# A helical minibinder against a Bacteroidales TolC family protein

The binder covers a helical surface of a TolC family protein from Bacteroidales. A strip of isoleucines and leucines runs along this surface, with a tyrosine at one end, a glutamine beside its middle and an arginine at the other end. The 65-residue binder lays its third helix along the strip, supported by its first. All structures and outcomes here are computed predictions, and none comes from an assay.

Target sequence: MPVFEWGKRRNTRSAGKHGIRMATENYSKVEDNIRLEAETAYYSYTQALQKVRLTGSSLQKAKESERLAMEKYKEGHLSIVEVINAQLYHLDANINYIQSKRDACFAKSGLDRALGLYAQE

Starting binder sequence: SIPDMIQDFAEGVAGMTLDEMIRSVKKILKAIEKDGLESPENQLFYKLLQDVLKNVEAQKAREAQ

Structure prediction before any mutation:
Amino acid sequence: MPVFEWGKRRNTRSAGKHGIRMATENYSKVEDNIRLEAETAYYSYTQALQKVRLTGSSLQKAKESERLAMEKYKEGHLSIVEVINAQLYHLDANINYIQSKRDACFAKSGLDRALGLYAQE
Amino acid sequence: SIPDMIQDFAEGVAGMTLDEMIRSVKKILKAIEKDGLESPENQLFYKLLQDVLKNVEAQKAREAQ
Repeated sequence: MPVFEWGKRRNTRSAGKHGIRMATENYSKVEDNIRLEAETAYYSYTQALQKVRLTGSSLQKAKESERLAMEKYKEGHLSIVEVINAQLYHLDANINYIQSKRDACFAKSGLDRALGLYAQE
Repeated sequence: SIPDMIQDFAEGVAGMTLDEMIRSVKKILKAIEKDGLESPENQLFYKLLQDVLKNVEAQKAREAQ
């Protein structure tokens, strides 16, 4: 019987088992790294979504504040400077909201890529 | 840059006359036009600063009468 026959004697089996074990361990490390990347991408996406919610809430507050400032200004109870400051605050809130949506789209694309790699395993 | 110009306006607006406000806002609007209106941020800057300009011009007209 050849020394290399499957399941034969300890020397041949031990050498083959060592090679299989090393290949199995390397494959497991790649899977763990891919899983970690997917988990990290998911966390980044959920953080981006939270920011969209926070900036969306701030935008609604800025819109209402500007509306009230304009009404008080028309009644003579607020200066033009105070209206302009409310308008600039609304502008800033709008920019933050737009940027947060853009960031969430990028994070979603990163998550989709990471999940695609994970599914290939 | 456009955001820096807007910030400078915001920091100084309380000390400006209405004419200074009008000149400052018009300068920023022209800078946005040169930078290009393709970007969503520049479109938003432009629209809101046009509203600011209209409000300041209306205030100036009221004070002239």

Each mutant is built from and compared with the parent, meaning the best design so far. Substitutions are always in the binder.

## The patch from target Tyr73 to Gln87

The first mutant, p.Asp51His, replaces a helix 3 aspartate that only grazes target Gln87. Against the parent, predicted binding is far worse. The mutant cannot be placed reliably on the target, and the aspartate's slight contact does not explain so large a loss.

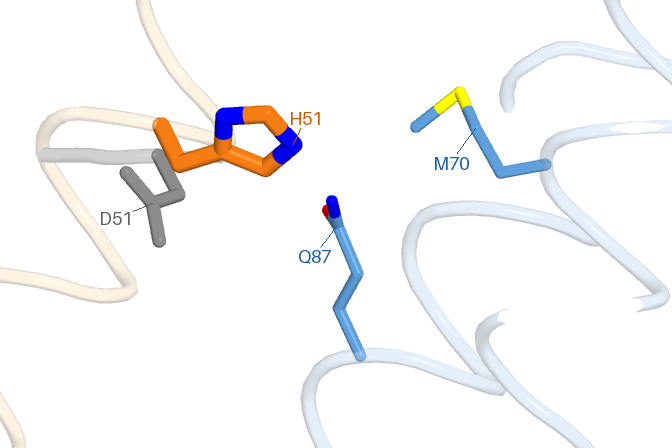
The p.Asp51His site, with the old side chain in gray, the new one in orange, and target Met70 and Gln87 in blue. Here and below, any dashes link polar atoms that lie close in one sampled model; the text follows the consensus of the predictions, so the two can differ.

Binder Gln59 hydrogen-bonds to target Tyr73 and rests against both that ring and Ile80. Substitution p.Gln59Met is expected to weaken binding greatly, and no dependable bound structure emerges. Methionine has a similar length but lacks the amide, which suggests that the polar tip matters.

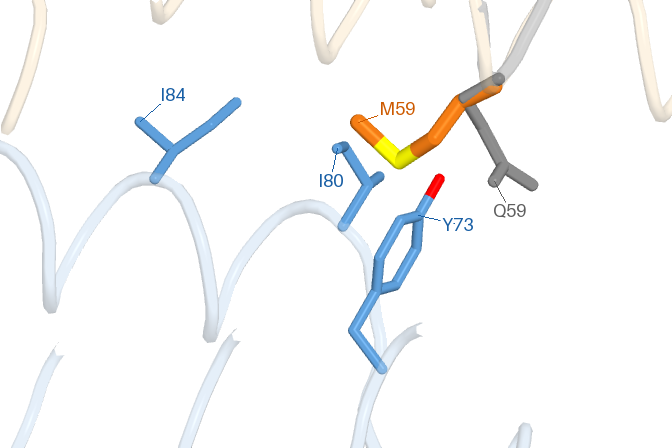
Substitution p.Gln59Met, overlaid on the parent's pose, with target Tyr73, Ile80 and Ile84.

With p.Asp51Asn, the carboxylate skimming target Gln87 becomes a neutral amide. The computed verdict is reduced binding. Asn51 touches Gln87 just as lightly, so the contacts leave the decline unexplained.

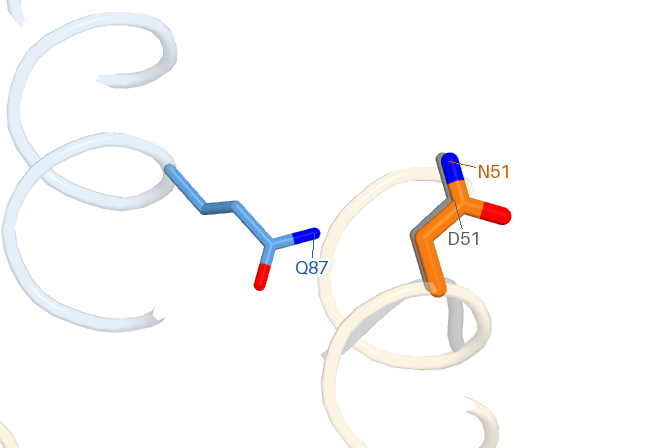
Substitution p.Asp51Asn beside target Gln87.

Binder Val52 sits against target Ile84 and Gln87. When p.Val52Glu is introduced into the parent, modelled binding is severely weakened, and the binder's placement becomes uncertain. Burying a charge against an isoleucine is probably costly, since the carboxylate must give up its surrounding water.

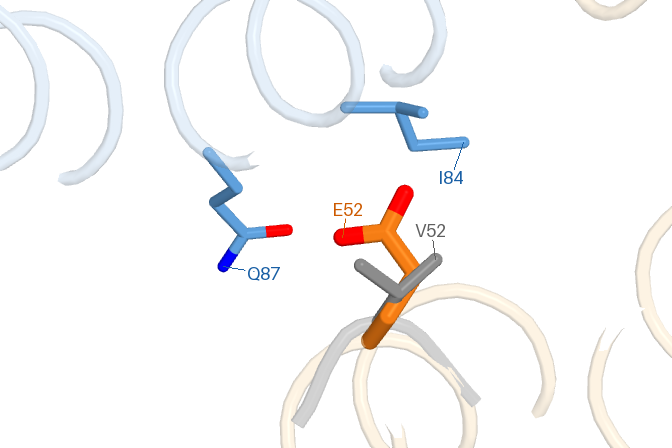
Substitution p.Val52Glu with target Ile84 and Gln87.

## Target Arg102 and the hydrophobic strip

One mutant pairs p.Glu41Leu with p.Leu49Arg, both in helix 3. Glu41 forms a salt bridge with target Arg102, while Leu49 makes no lasting contact with the target. The prediction is heavily impaired binding, with no trustworthy arrangement of the complex. Leucine cannot keep the salt bridge, and arginine might disturb the binder's own packing, but the two effects cannot be separated.

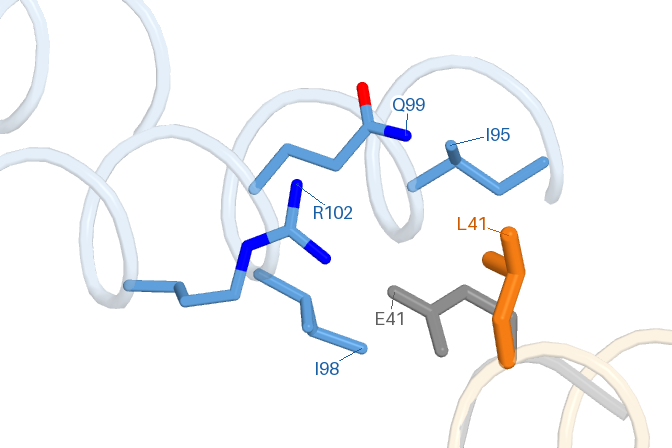
Substitution p.Glu41Leu with target Ile95, Ile98, Gln99 and Arg102.

The pair p.Glu41Arg and p.Val52Ala alters both the partner of target Arg102 and the valine against target Ile84 and Gln87. This mutant is a large predicted regression from the parent. Arg41 brings positive charge close to Arg102, and Ala52 loses Ile84 and scarcely reaches Gln87. Repulsion and lost packing may both contribute.

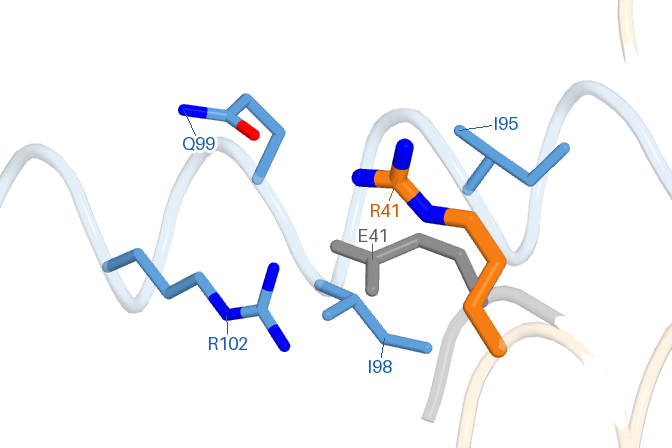
Substitution p.Glu41Arg with target Ile95, Ile98, Gln99 and Arg102.

Substitution p.Val52Ile adds one carbon to the side chain facing target Ile84 and Gln87. Against the parent, predicted binding is better, and this mutant becomes the new parent. Ile52 keeps both contacts, and binder Leu48 now also meets target Gln87 and Leu88. Binder Ile6 and Val56 loosen from target Leu91 and Ile84 respectively, and binder Asn55 loses its hydrogen bond to Gln87. Fuller packing at the centre seems to outweigh these losses.

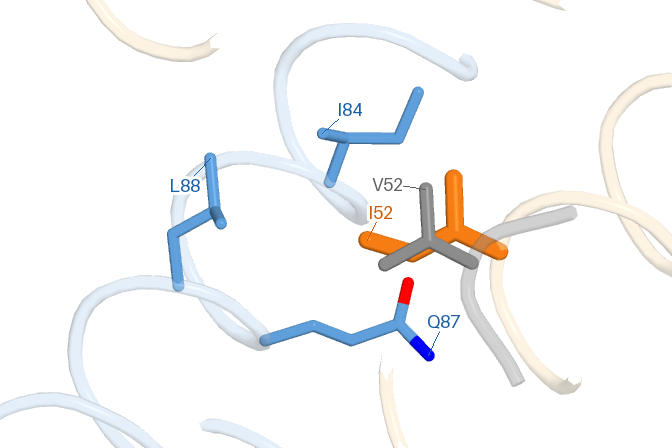
Substitution p.Val52Ile with target Ile84, Gln87 and Leu88.

At the same position, p.Ile52Ser puts a small polar residue in place of the isoleucine lying on target Ile84 and Gln87. It is expected to weaken binding sharply. Ser52 hydrogen-bonds to Gln87 but gives up Ile84, and binder Leu48 comes away from target Gln87 and Leu88. Binder Ile6 and Leu44 gain contact with target Leu91, and Leu44 with Ile95 too. Apparently none of this replaces nonpolar bulk over Ile84.

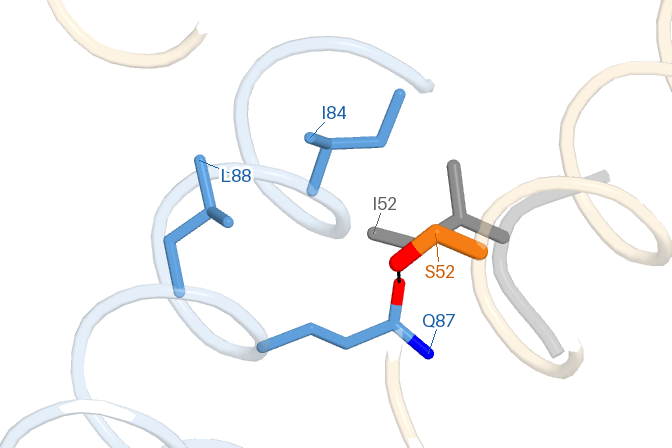
Substitution p.Ile52Ser with target Ile84, Gln87 and Leu88.

Substitutions p.Leu44Ala and p.Phe45Tyr change two neighbours in helix 3: Leu44 leans on target Asn94, and Phe45 on target Leu91 and Ile95. The computed verdict is improved binding, and both are carried forward. Ala44 only brushes target Leu91, Asn94, Ile95 and Ile98, while Tyr45 retains the ring's contacts. Binder Pro40 and Glu41 now reach Ile98, and binder Ile6 returns to Leu91. A smaller residue at position 44 may let the helix settle closer, though neither substitution is tested alone.

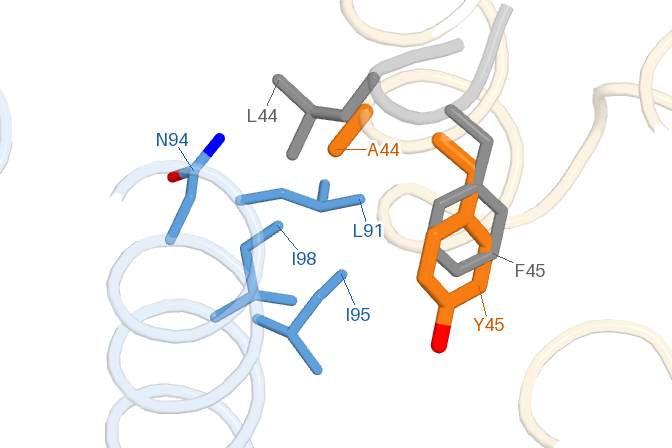
Substitutions p.Leu44Ala and p.Phe45Tyr with target Leu91, Asn94, Ile95 and Ile98.

## Around target Tyr73, Ile80 and Ile84

The next mutant combines p.Asn55Ile and p.Gln59Ile. In the current parent, Asn55 again hydrogen-bonds to target Gln87, and Gln59 bonds to target Tyr73 while touching it and Ile80. With both introduced, modelled binding is greatly weakened, and the complex has no well-defined geometry. Isoleucine can make neither side-chain hydrogen bond, a plausible cause, although each position's share is unknown.

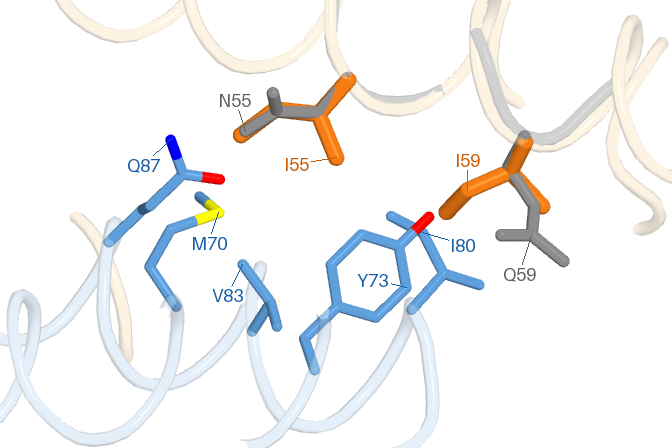
Substitutions p.Asn55Ile and p.Gln59Ile, overlaid on the parent's pose, with target Met70, Tyr73, Ile80, Val83 and Gln87.

Substitution p.Arg62Ile lies near the binder's C-terminus. Arg62 hydrogen-bonds to target Tyr73 in the starting design but only skims it in this parent. The prediction is essentially unaltered binding, so the parent stays. Ile62 finds no persistent partner, suggesting that this position now contributes little.

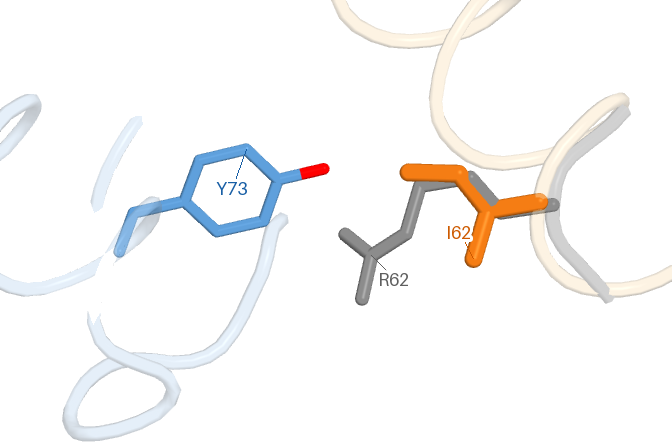
Substitution p.Arg62Ile beside target Tyr73.

With p.Gln59Glu, an acid replaces the amide that bonds to target Tyr73 and lies against Tyr73 and Ile80. The mutant shows no appreciable predicted change from the parent, and Gln59 is retained. Glu59 preserves all these contacts. Set beside the methionine mutant, this suggests that the position needs an oxygen able to accept a hydrogen bond from the tyrosine hydroxyl.

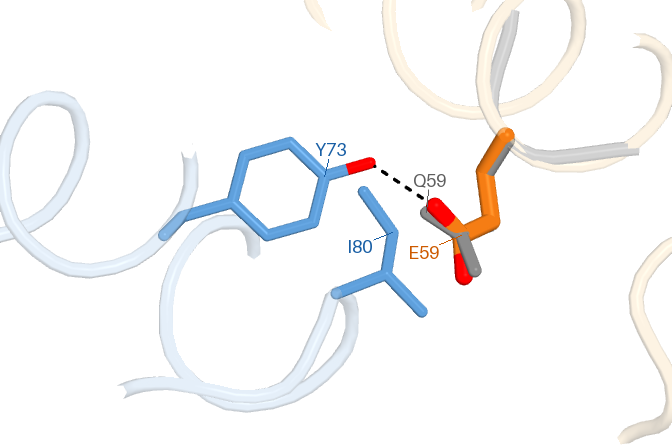
Substitution p.Gln59Glu with target Tyr73 and Ile80.

Binder Val56 lightly touches target Ile80 and Ile84, and p.Val56Tyr puts a phenol ring there. Against the parent, predicted binding is far worse. No reliable docking is found, possibly because the ring is too bulky for the space between the helices.

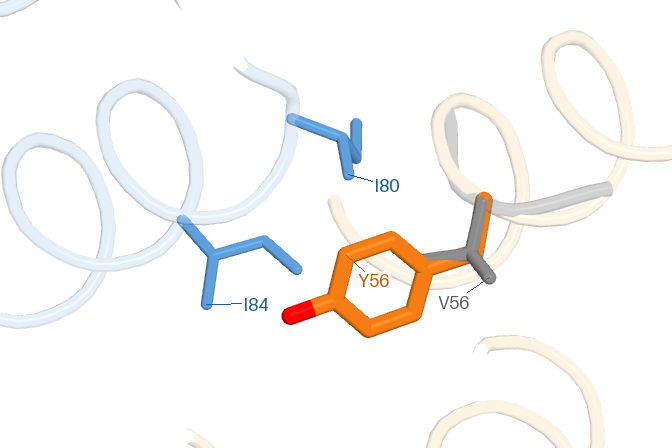
Substitution p.Val56Tyr, overlaid on the parent's pose, with target Ile80 and Ile84.

In binder helix 2, Met21 just reaches target Val81 and Ile84. Substitution p.Met21Trp is expected to weaken binding severely, and it leaves the bound position unresolved. A rigid indole in place of a flexible chain could crowd either the interface or the binder's own core.

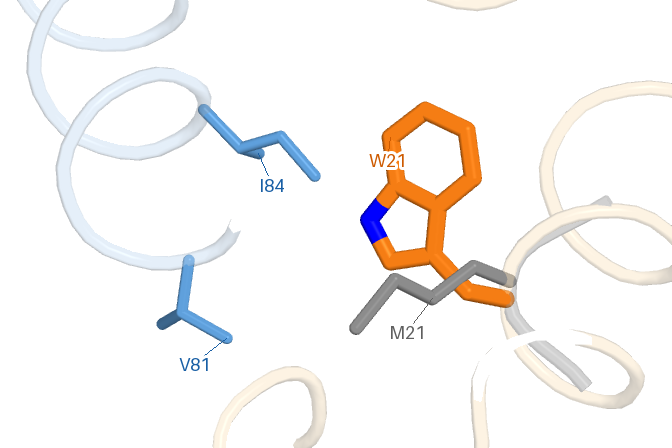
Substitution p.Met21Trp, overlaid on the parent's pose, with target Val81 and Ile84.

## The centre of the interface and its flanks

Substitution p.Asp51Lys reverses the charge of the residue grazing target Gln87. The computed verdict is roughly unchanged binding, and Asp51 stays. Lys51 forms a salt bridge with target Glu66, while binder Asn55 loses its bond to Gln87, so gain and loss may cancel. Negative charge at position 51 appears dispensable, at least in this parent.

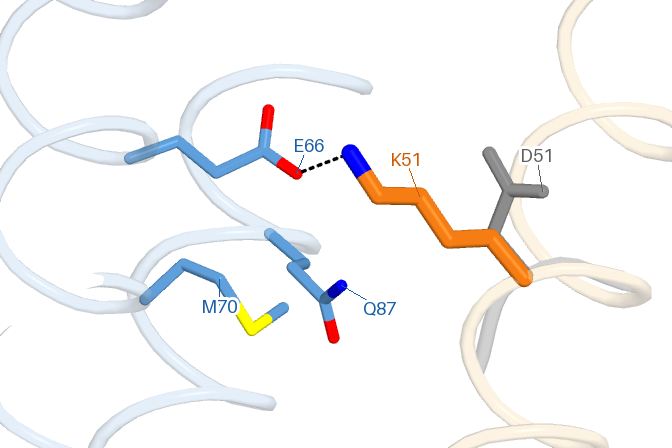
Substitution p.Asp51Lys with target Glu66, Met70 and Gln87.

Binder Tyr45 covers target Leu91 and Ile95. When p.Tyr45Met is introduced, modelled binding is left essentially unchanged, and the tyrosine is kept. Met45 holds only Leu91, and the bond from binder Asn55 to target Gln87 disappears. Covering Leu91 may be this position's main job, which a flexible nonpolar chain can also do.

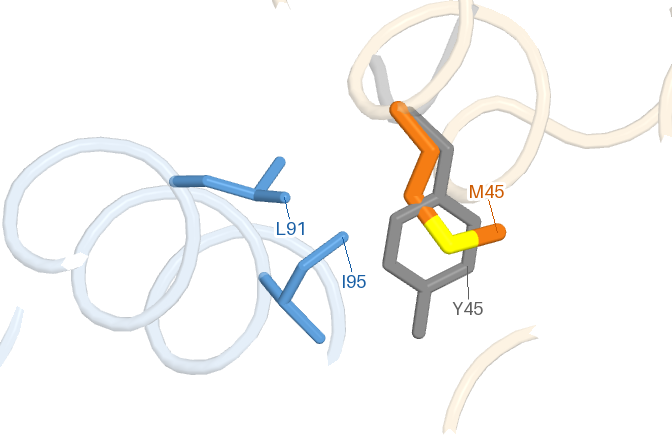
Substitution p.Tyr45Met with target Leu91 and Ile95.

Substitution p.Leu48Ala shortens a helix 3 side chain that contacts target Gln87, Leu88 and Leu91. The prediction is improved binding, and the mutant becomes the parent. Ala48 keeps only Leu91, so contacts alone do not explain the gain. The leucine may be somewhat large for a spot where the helices pass closely.

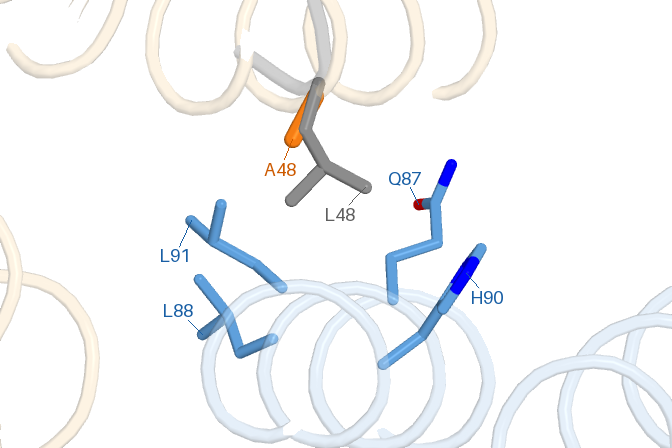
Substitution p.Leu48Ala with target Gln87, Leu88, His90 and Leu91.

In this parent, binder Val56 rests against target Ile80 and Ile84, and p.Val56Phe exchanges it for an aromatic residue. The mutant is a predicted regression from the parent, so valine stays. Phe56 touches both isoleucines, but binder Val13 loses Ile84 and binder Gln59 no longer lies against target Tyr73. The ring probably pushes its neighbours off the target, consistent with the result for tyrosine here.

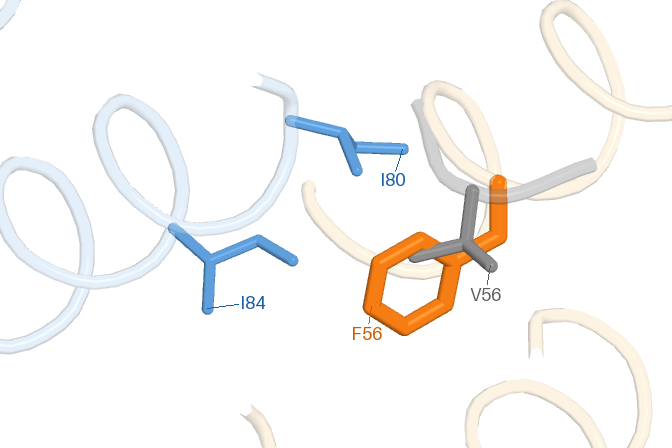
Substitution p.Val56Phe with target Ile80 and Ile84.

## The whole interface

The best design carries p.Leu44Ala, p.Phe45Tyr, p.Leu48Ala and p.Val52Ile. Its predicted binding is far better than that of the starting design, and its interface is modelled with confidence.

Final binder sequence: SIPDMIQDFAEGVAGMTLDEMIRSVKKILKAIEKDGLESPENQAYYKALQDILKNVEAQKAREAQ

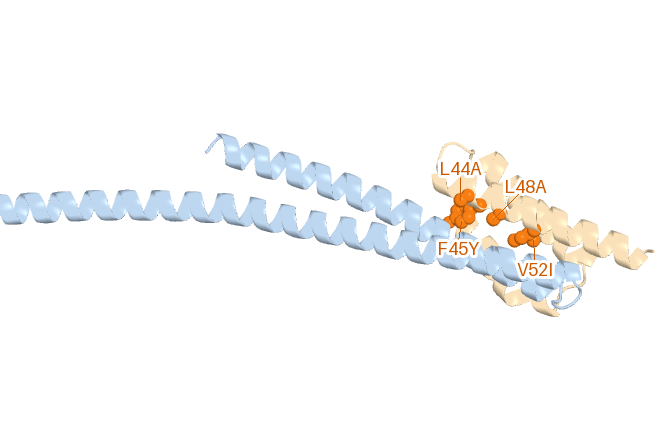
The final complex, with the target in pale blue, the binder in pale orange and the side chains that differ from the start as orange spheres.

The predictions favor a binder that covers the target's hydrophobic strip with nonpolar side chains of carefully matched size. Binder position 52 does best with isoleucine, which meets target Ile84, Gln87 and Leu88. Position 48 prefers alanine to leucine, and position 56 prefers valine to either aromatic tried. Alanine at 44 with tyrosine at 45 is favored as a pair, and methionine also serves at 45. From helix 1, the untested Ile6, Phe9 and Val13 add cover over target Leu91, Leu88 and Ile84.

At the ends of the strip, the predictions favor polar partners: glutamine or glutamate at binder position 59 for target Tyr73, and probably glutamate at 41 for target Arg102, though that residue is only changed in double mutants. Position 62 tolerates isoleucine, while position 51 responds unevenly despite its slight contact. The changes to avoid are small or charged residues at 52, bulky rings at 21 or 56, nonpolar residues at 59, histidine or asparagine at 51 and, more tentatively, positive charge facing Arg102.